# Shaping a nanobody against a bacterial HicA toxin

This site asks a binder to handle several kinds of chemistry at once. The target, a HicA family toxin from a bacterial type II toxin-antitoxin system, presents hydrophobic strands beside a helix, with polar and basic side chains around them. A nanobody has to cover the greasy parts without stranding the polar ones away from water. All structures and outcomes here are computed, and no experiment backs them.

Target: MTSRQVRRVLAKAGWRVDRQQGSHVMLVRGDGTGLVVVPDHPGDLRPGTVRAILKQAGLTPDEFNRLRRE

Starting nanobody: QVKLEESGGGSVQTGGSLRLTCAASGRTSSIIILGWFRQAPGKEREFVSGIALEFDLTGYADSVKGRFTISRDNAKNTVDLQMNSLKPEDTAIYYCAALVDLDDDDDDDMSYYWGQGTQVTVSS

A model of the two together, with the target as the first chain:
């Protein structure tokens, strides 16, 4: 999955971009809680990186995949 | 590599306070977020609080917002979690966690590094 695809799913889960510095996009929840960092580069993210993002976001792989399909 | 050491855990009564400290060493310039997760018996490890170090941007889980405060000391590469108004449901092993930018030229990926955990027990 690319950075853009992951960020699109996170947006459906209520995460919004707060800022970007270099190759890191910082996301917060709309209510100001949480903190997620997503790398911003053109290639696919490694599976380990995607798992780290899901842990930050409090999403299981099943929840993530369900949102991805919507 | 990044090494994380937690301290400050223990037992307190409901309504009590504890302060956890995490010291990071090694390649600390690669740390993006330094913070805390916890794992209660029979549950998955969950995010508690963290600081995005480049911005001092703090995040908290809903369940601890208003009761816990995270702070850092740049000179010491430490973060502290001040836990006030503790409840029995805060009982867990608390893990310091560092989200690290993997420092290799071919890869932009991130990975978590974990401390060994410190027990926090809140009794009625």
């Amino acid at each position: 999955m690319t950075s853009r695809q992951v960020r699109r799913v996170l947006a459906k889960a209520g995460w919004r971009v707060d800022r970007q510095q270099g190759s890191h996009v910082m996301l917060v929840r709309g209510d100001g809680t949480g903190l997620v960092v997503v790398p911003d580069h053109p290639g696919d993210l490694r599976p380990g990186t995607v798992r780290a993002i899901l842990k930050q976001a409090g999403l299981t792989p099943d929840e993530f995949n369900r949102l991805r399909r919507e | 590599q990044v090494k994380l050491e937690e301290s400050g855990g223990g037992s307190v009564q409901t309504g009590g306070s504890l302060r956890l400290t995490c010291a990071a060493s090694g390649r600390t310039s690669s740390i993006i977020i330094l913070g805390w997760f916890r794992q209660a018996p029979g549950k998955e490890r969950e995010f508690v609080s963290g600081i995005a170090l480049e911005f001092d941007l703090t995040g908290y889980a809903d369940s601890v917002k208003g009761r816990f405060t995270i702070s850092r000391d740049n000179a010491k590469n430490t973060v502290d979690l001040q836990m006030n108004s503790l409840k029995p449901e805060d009982t867990a092993i608390y893990y310091c966690a560092a989200l690290v930018d993997l420092d290799d030229d071919d890869d932009d990926d991130m990975s978590y590094y974990w401390g060994q955990g410190t027990q926090v027990t809140v009794s009625s």

Numbering runs sequentially along each chain, not by an antibody scheme. Each mutant is made from, and compared with, the best design so far, called the parent.

## CDR1 and CDR3

The first edit is I32W, in CDR1, where isoleucine rests against target His24 and Val37. The mutant is predicted to bind worse. It has no reliable docked structure, so its contacts are unknown, but an indole ring may be too bulky here.

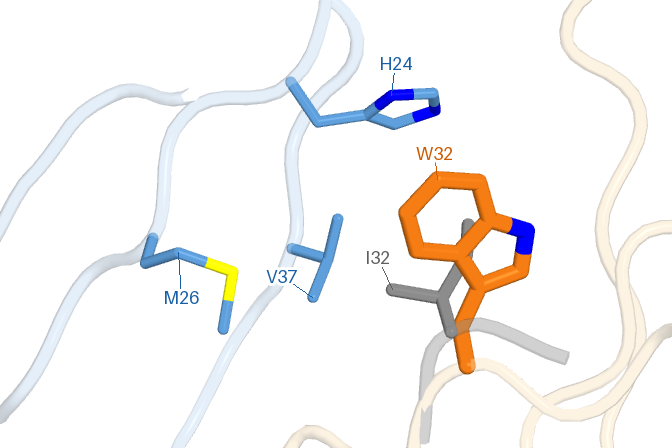
I32W near target His24, Met26 and Val37, with the old side chain gray, the new one orange and the target's residues blue. In every panel, a dashed line is a polar contact in that particular model; only those that persist from model to model count as bonds in the text.

D107T replaces a CDR3 aspartate that only grazes target Arg46. Predicted affinity falls, and the model cannot place the binder with confidence. So light a contact explains little, though losing a negative charge near an arginine could matter.

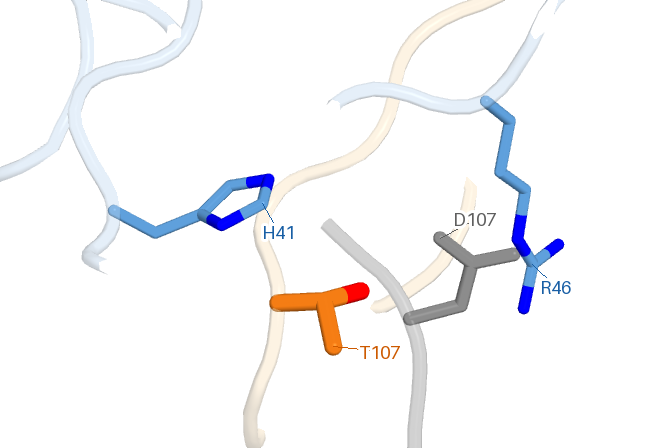
D107T near target His41 and Arg46.

I32A shrinks the side chain touching target His24 and Val37, while L99Y enlarges a CDR3 leucine that also meets Val37. The pair underperforms in silico, with no dependable pose. A cavity at 32 or crowding at 99 could be responsible.

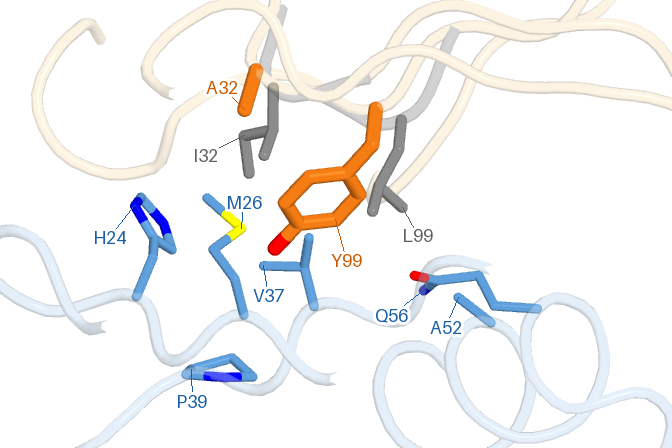
I32A and L99Y, laid onto the parent's pose, near target His24, Val37, Ala52 and Gln56.

## CDR2 and CDR1 along the strands

L57V shortens a CDR2 leucine lying against target Asp18 and Leu35. The modelled interaction gets stronger, and this mutant becomes the parent. The valine now meets target Met26, plausibly a better partner for a hydrocarbon side chain than a charged aspartate.

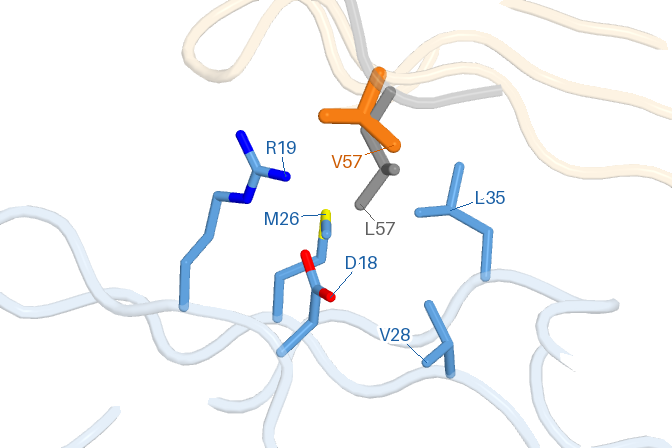
L57V near target Asp18, Met26 and Leu35.

I33H and F55Y come together. Binder Ile33 covers target Leu35 and Val37, and binder Phe55 lies across target Arg19, Gln20, Gln21, His24 and Met26. Predicted affinity falls sharply, and the docking is uncertain. Both edits add polar atoms to packed positions, so either may carry the cost.

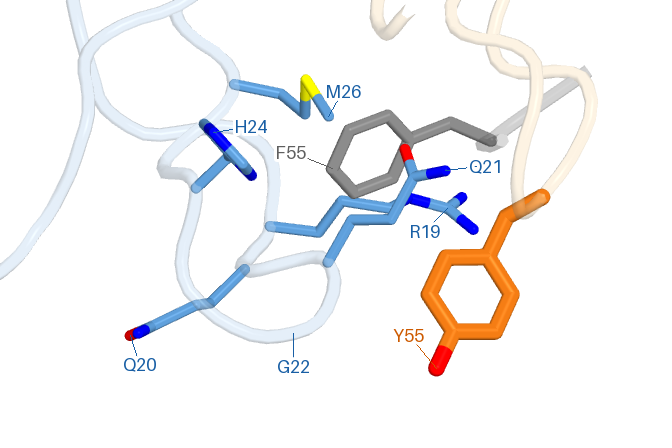
F55Y near target Arg19, Gln21, His24 and Met26.

I32K puts a charge on the residue facing target His24 and Val37, and A52V enlarges the binder alanine touching target Leu35. The mutant is predicted to bind far worse. No trustworthy pose emerges; a partly buried lysine and a crowded valine are both plausible causes.

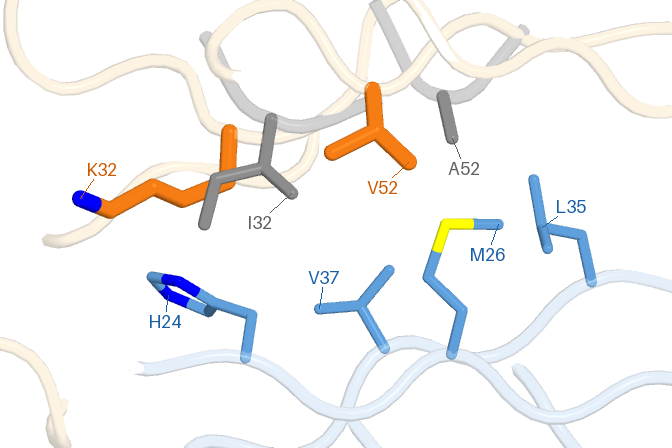
A52V and I32K near target His24, Met26, Leu35 and Val37.

I33Y, alone, swaps the isoleucine on target Leu35 and Val37 for an aromatic ring. This is predicted to diminish binding, and the binder's placement is unresolved. Read alongside the histidine mutant, it suggests that this patch prefers a compact aliphatic side chain.

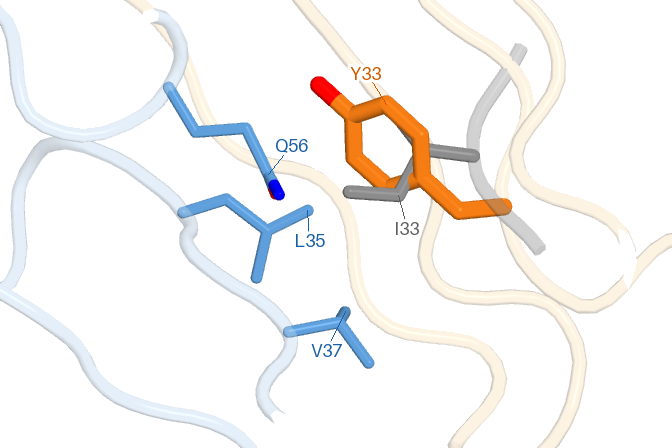
I33Y near target Leu35, Val37 and Gln56.

## The acidic stretch of CDR3 and other contact points

D108Q neutralizes an aspartate beside target His41. With it comes M110T, at a methionine that touches target Val37, Pro39, Thr49 and Ile53 and hydrogen-bonds to Thr49 through the backbone. The modelled interaction gets much weaker, without a credible pose. Threonine probably cannot fill the methionine's space, but the lost charge may count too.

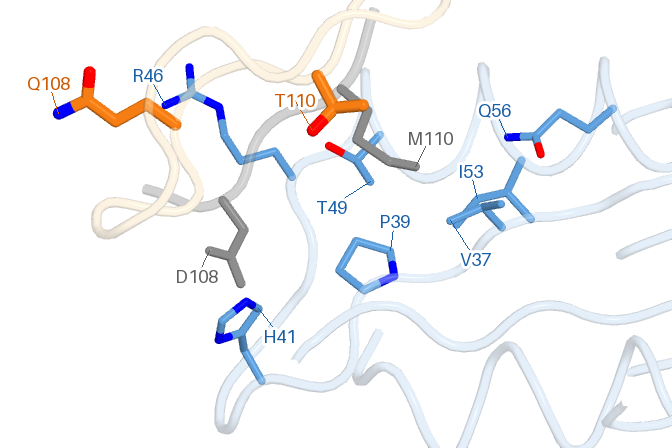
M110T and D108Q, laid onto the parent's pose, near target Pro39, His41, Thr49 and Ile53.

D107W, D109L and M110H rewrite the same loop. In this parent both aspartates form salt bridges with target Arg46, Asp109 also hydrogen-bonds to target Thr49, and Met110 has the contacts just described. The mutant badly underperforms in silico and cannot be docked reliably. Removing the arginine's acidic partners while making 110 polar could hurt on both fronts.

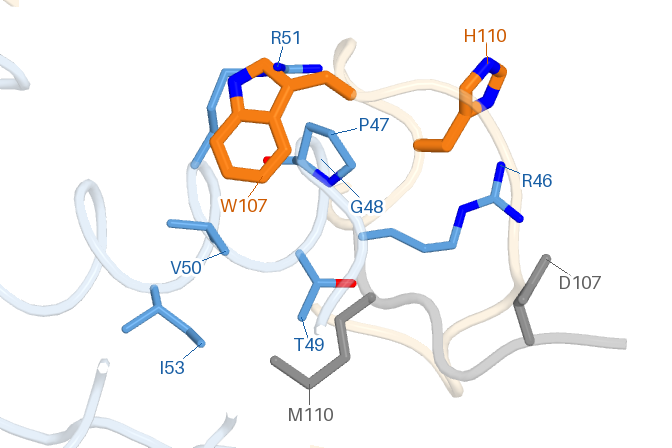
D107W and M110H, laid onto the parent's pose, near target Arg46, Thr49 and Ile53.

E54K reverses the charge of a CDR2 glutamate that touches target Gln21 and hydrogen-bonds to His24, and D109E lengthens the aspartate held by target Arg46 and Thr49. Predicted affinity is about unchanged, so the parent stays. The lysine merely brushes Gln21, while Glu109 keeps the Thr49 hydrogen bond and touches Arg46 without a salt bridge. The lost interactions appear dispensable, unless the edits offset each other.

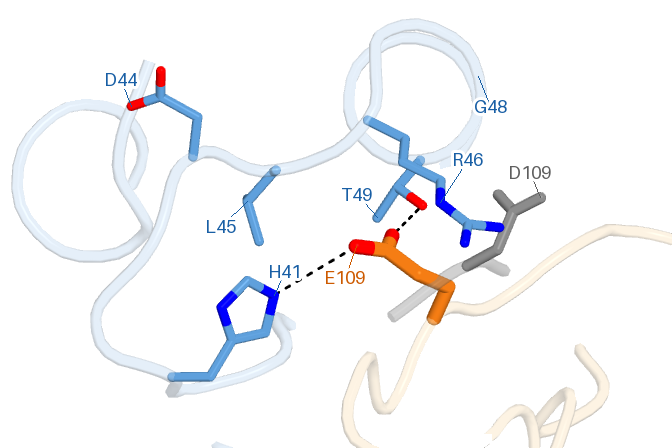
D109E near target Arg46 and Thr49.

I32Y changes the isoleucine on target His24 and Val37, and F55M replaces the ring spanning target Arg19 to Gln21, His24 and Met26. The pair is predicted to diminish binding greatly, and no pose is convincing. Tyrosine may crowd position 32, as tryptophan might have, and flexible methionine may be a poor substitute for a flat ring.

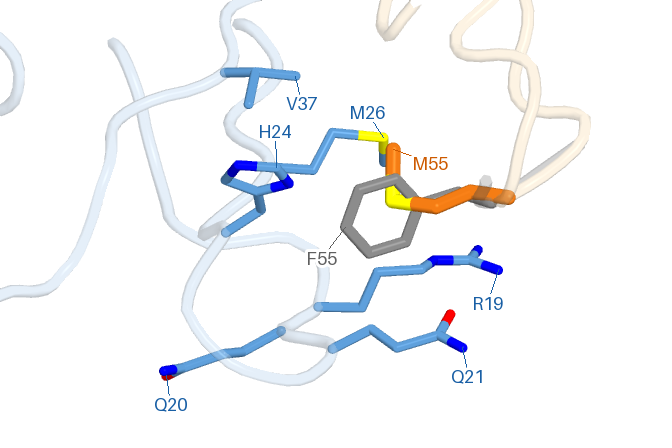
F55M, laid onto the parent's pose, near target Arg19, Gln21, His24 and Met26.

E54K and D109E return, at the residues facing target Gln21 and His24 and target Arg46 and Thr49 respectively. They are joined by D101H, at an aspartate that just reaches His24. In silico the mutant is level with the parent, which is kept. Lys54 again skims Gln21, His101 finds no lasting partner, and Glu109 forms a salt bridge with Arg46 but lacks the Thr49 hydrogen bond. Positions 54 and 101 look fairly tolerant.

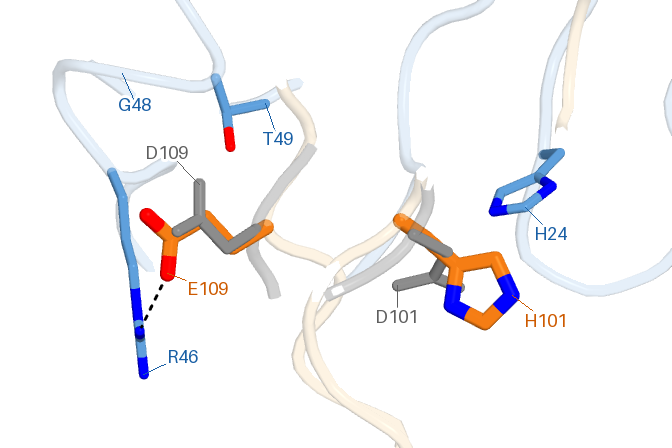
D109E and D101H near target His24, Arg46 and Thr49.

I33Q, D108T and D109S alter, in turn, the residues against target Leu35 and Val37, against His41, and against Arg46 and Thr49. The mutant is predicted to bind worse, with its docking left in doubt. It puts an amide on a hydrophobic patch and removes acidic groups, and these effects cannot be separated.

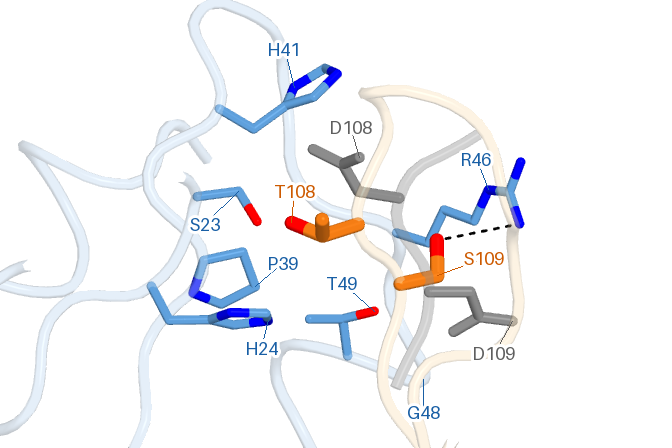
D108T and D109S near target His41, Arg46 and Thr49.

## CDR3 at the helix and Arg46

D109E, at the aspartate bound to target Arg46 and Thr49, is now paired with Y112F, at a tyrosine lying on the target's helical Ala52, Lys55 and Gln56. Together they are predicted to boost binding, and both are carried forward. Glu109 keeps the salt bridge but not the Thr49 hydrogen bond, and Phe112 has the same neighbors as tyrosine. Since earlier mutants containing D109E were neutral, shedding the hydroxyl may be what helps, though Y112F is never tested alone.

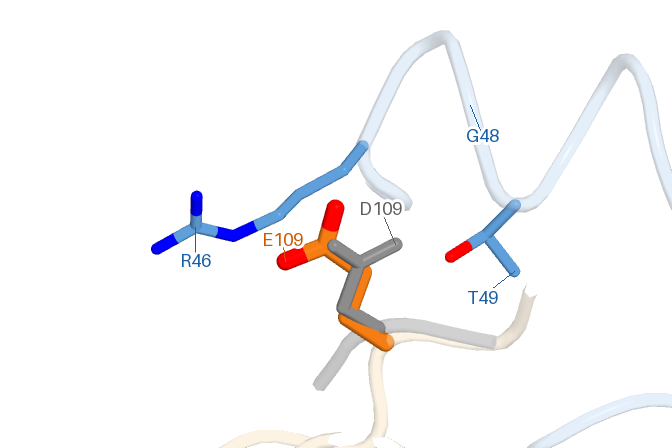
D109E near target Arg46, Gly48 and Thr49.

D107E and D108E each add a methylene. Asp107 forms a salt bridge with target Arg46, while Asp108 here touches target Pro39 and hydrogen-bonds to Ser23. Predicted affinity rises, giving a new parent. Glu107 lies against Arg46 as well as pairing with its charge, and Glu108 stays on Pro39 but bonds to target His24 instead. Extra reach may help at either position.

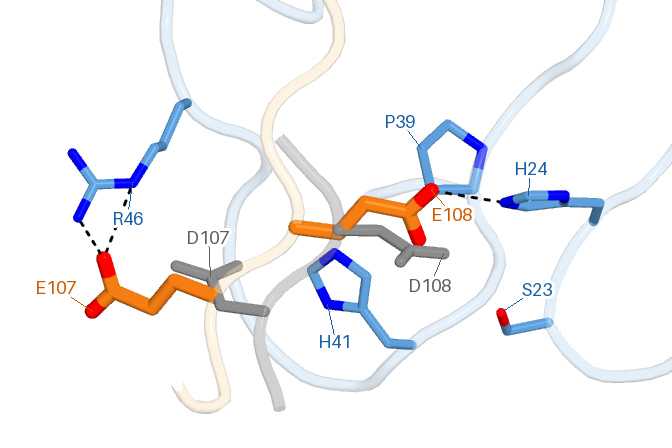
D108E and D107E near target Ser23, His24, Pro39 and Arg46.

The next mutant combines L99I, E107Q and F112L. In the parent, Leu99 touches target Gln56, Glu107 pairs with Arg46, and Phe112 covers target Ala52, Lys55 and Gln56. The modelled interaction gets far weaker. Ile99 still meets Gln56, but Gln107 only skirts target His41, Asp44 and Arg46, and Leu112 retains just Lys55. The lost salt bridge and reduced helix coverage are the likeliest causes.

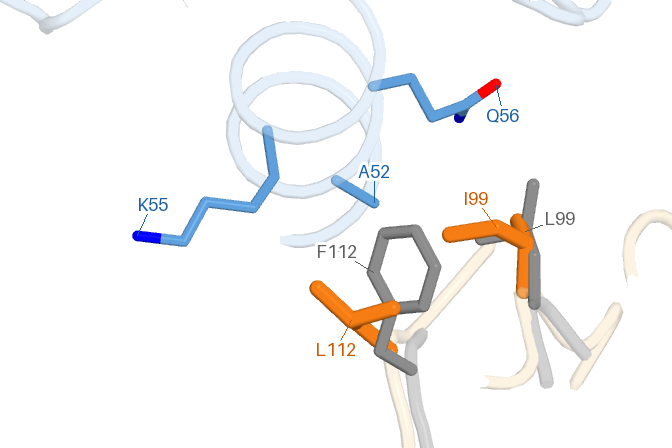
F112L and L99I near target Ala52, Lys55 and Gln56.

## CDR2 and the acidic stretch

V57P replaces the valine resting on target Met26. The mutant is predicted to bind much worse and has no settled pose. Proline is close to valine in size, but it restricts the backbone and lacks an amide hydrogen, so it may distort CDR2.

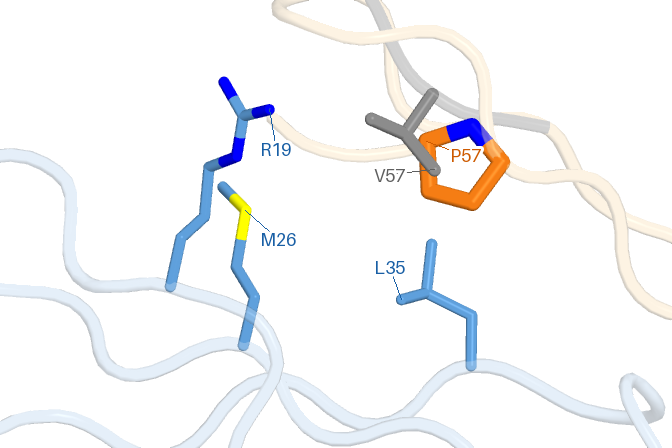
V57P near target Arg19, Met26 and Leu35.

G59Q gives a side chain to a CDR2 glycine that lightly contacts target Gly34 and Leu35. Alongside it, E107D and E109D restore the original aspartates, where Glu107 forms a salt bridge with target Arg46 and Glu109 now simply touches it. The mutant outperforms the parent in silico and takes its place. Gln59 lies against target Val28, Gly32, Gly34 and Leu35, both aspartates form salt bridges with Arg46, and Glu108 gains a hydrogen bond to target Ser23. Filling space at 59 and better charge pairing may both contribute.

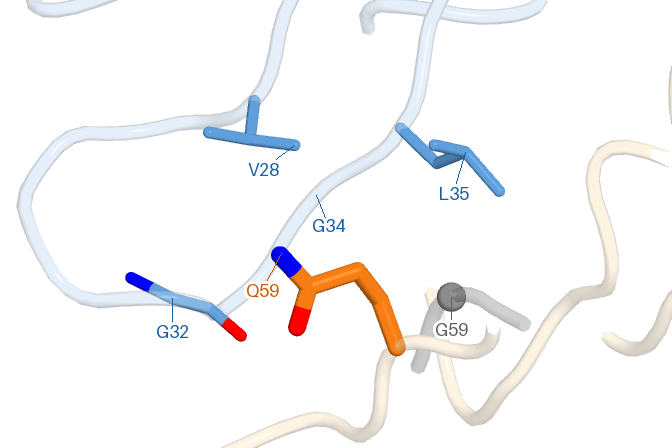
G59Q near target Val28, Gly32, Gly34 and Leu35.

## The whole interface

That mutant is the best design overall. It carries L57V, G59Q, D108E and Y112F, has a confidently modelled interface, and is predicted to bind far better than the starting nanobody.

Final nanobody: QVKLEESGGGSVQTGGSLRLTCAASGRTSSIIILGWFRQAPGKEREFVSGIALEFDVTQYADSVKGRFTISRDNAKNTVDLQMNSLKPEDTAIYYCAALVDLDDDDDEDMSFYWGQGTQVTVSS

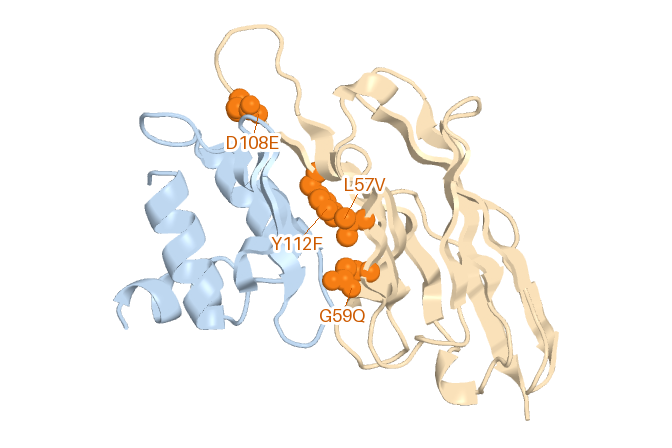
The final complex, with the target pale blue, the binder pale orange and the side chains that differ from the start as orange spheres.

On the target's strands, the predictions favor compact aliphatic side chains: binder Ile32 and Ile33 over target Val37, and Val57 on target Met26. They also favor keeping binder Phe55 across the Arg19 to His24 region and Met110 against Pro39 and Thr49, although those two positions only ever change alongside others. Binder Phe112 on the helix and Gln59 beside target Val28 and Leu35 extend the covered surface, each arriving in a combined mutant.

Around target Arg46, the predictions favor acids at binder 107 and 109, where charge seems to matter more than length, with Glu108 reaching target Ser23 and His24. Binder positions 54 and 101 appear to leave more freedom. The changes they argue against are bulky or polar replacements at 32 and 33, proline at 57, and stripping charge from 107 to 109.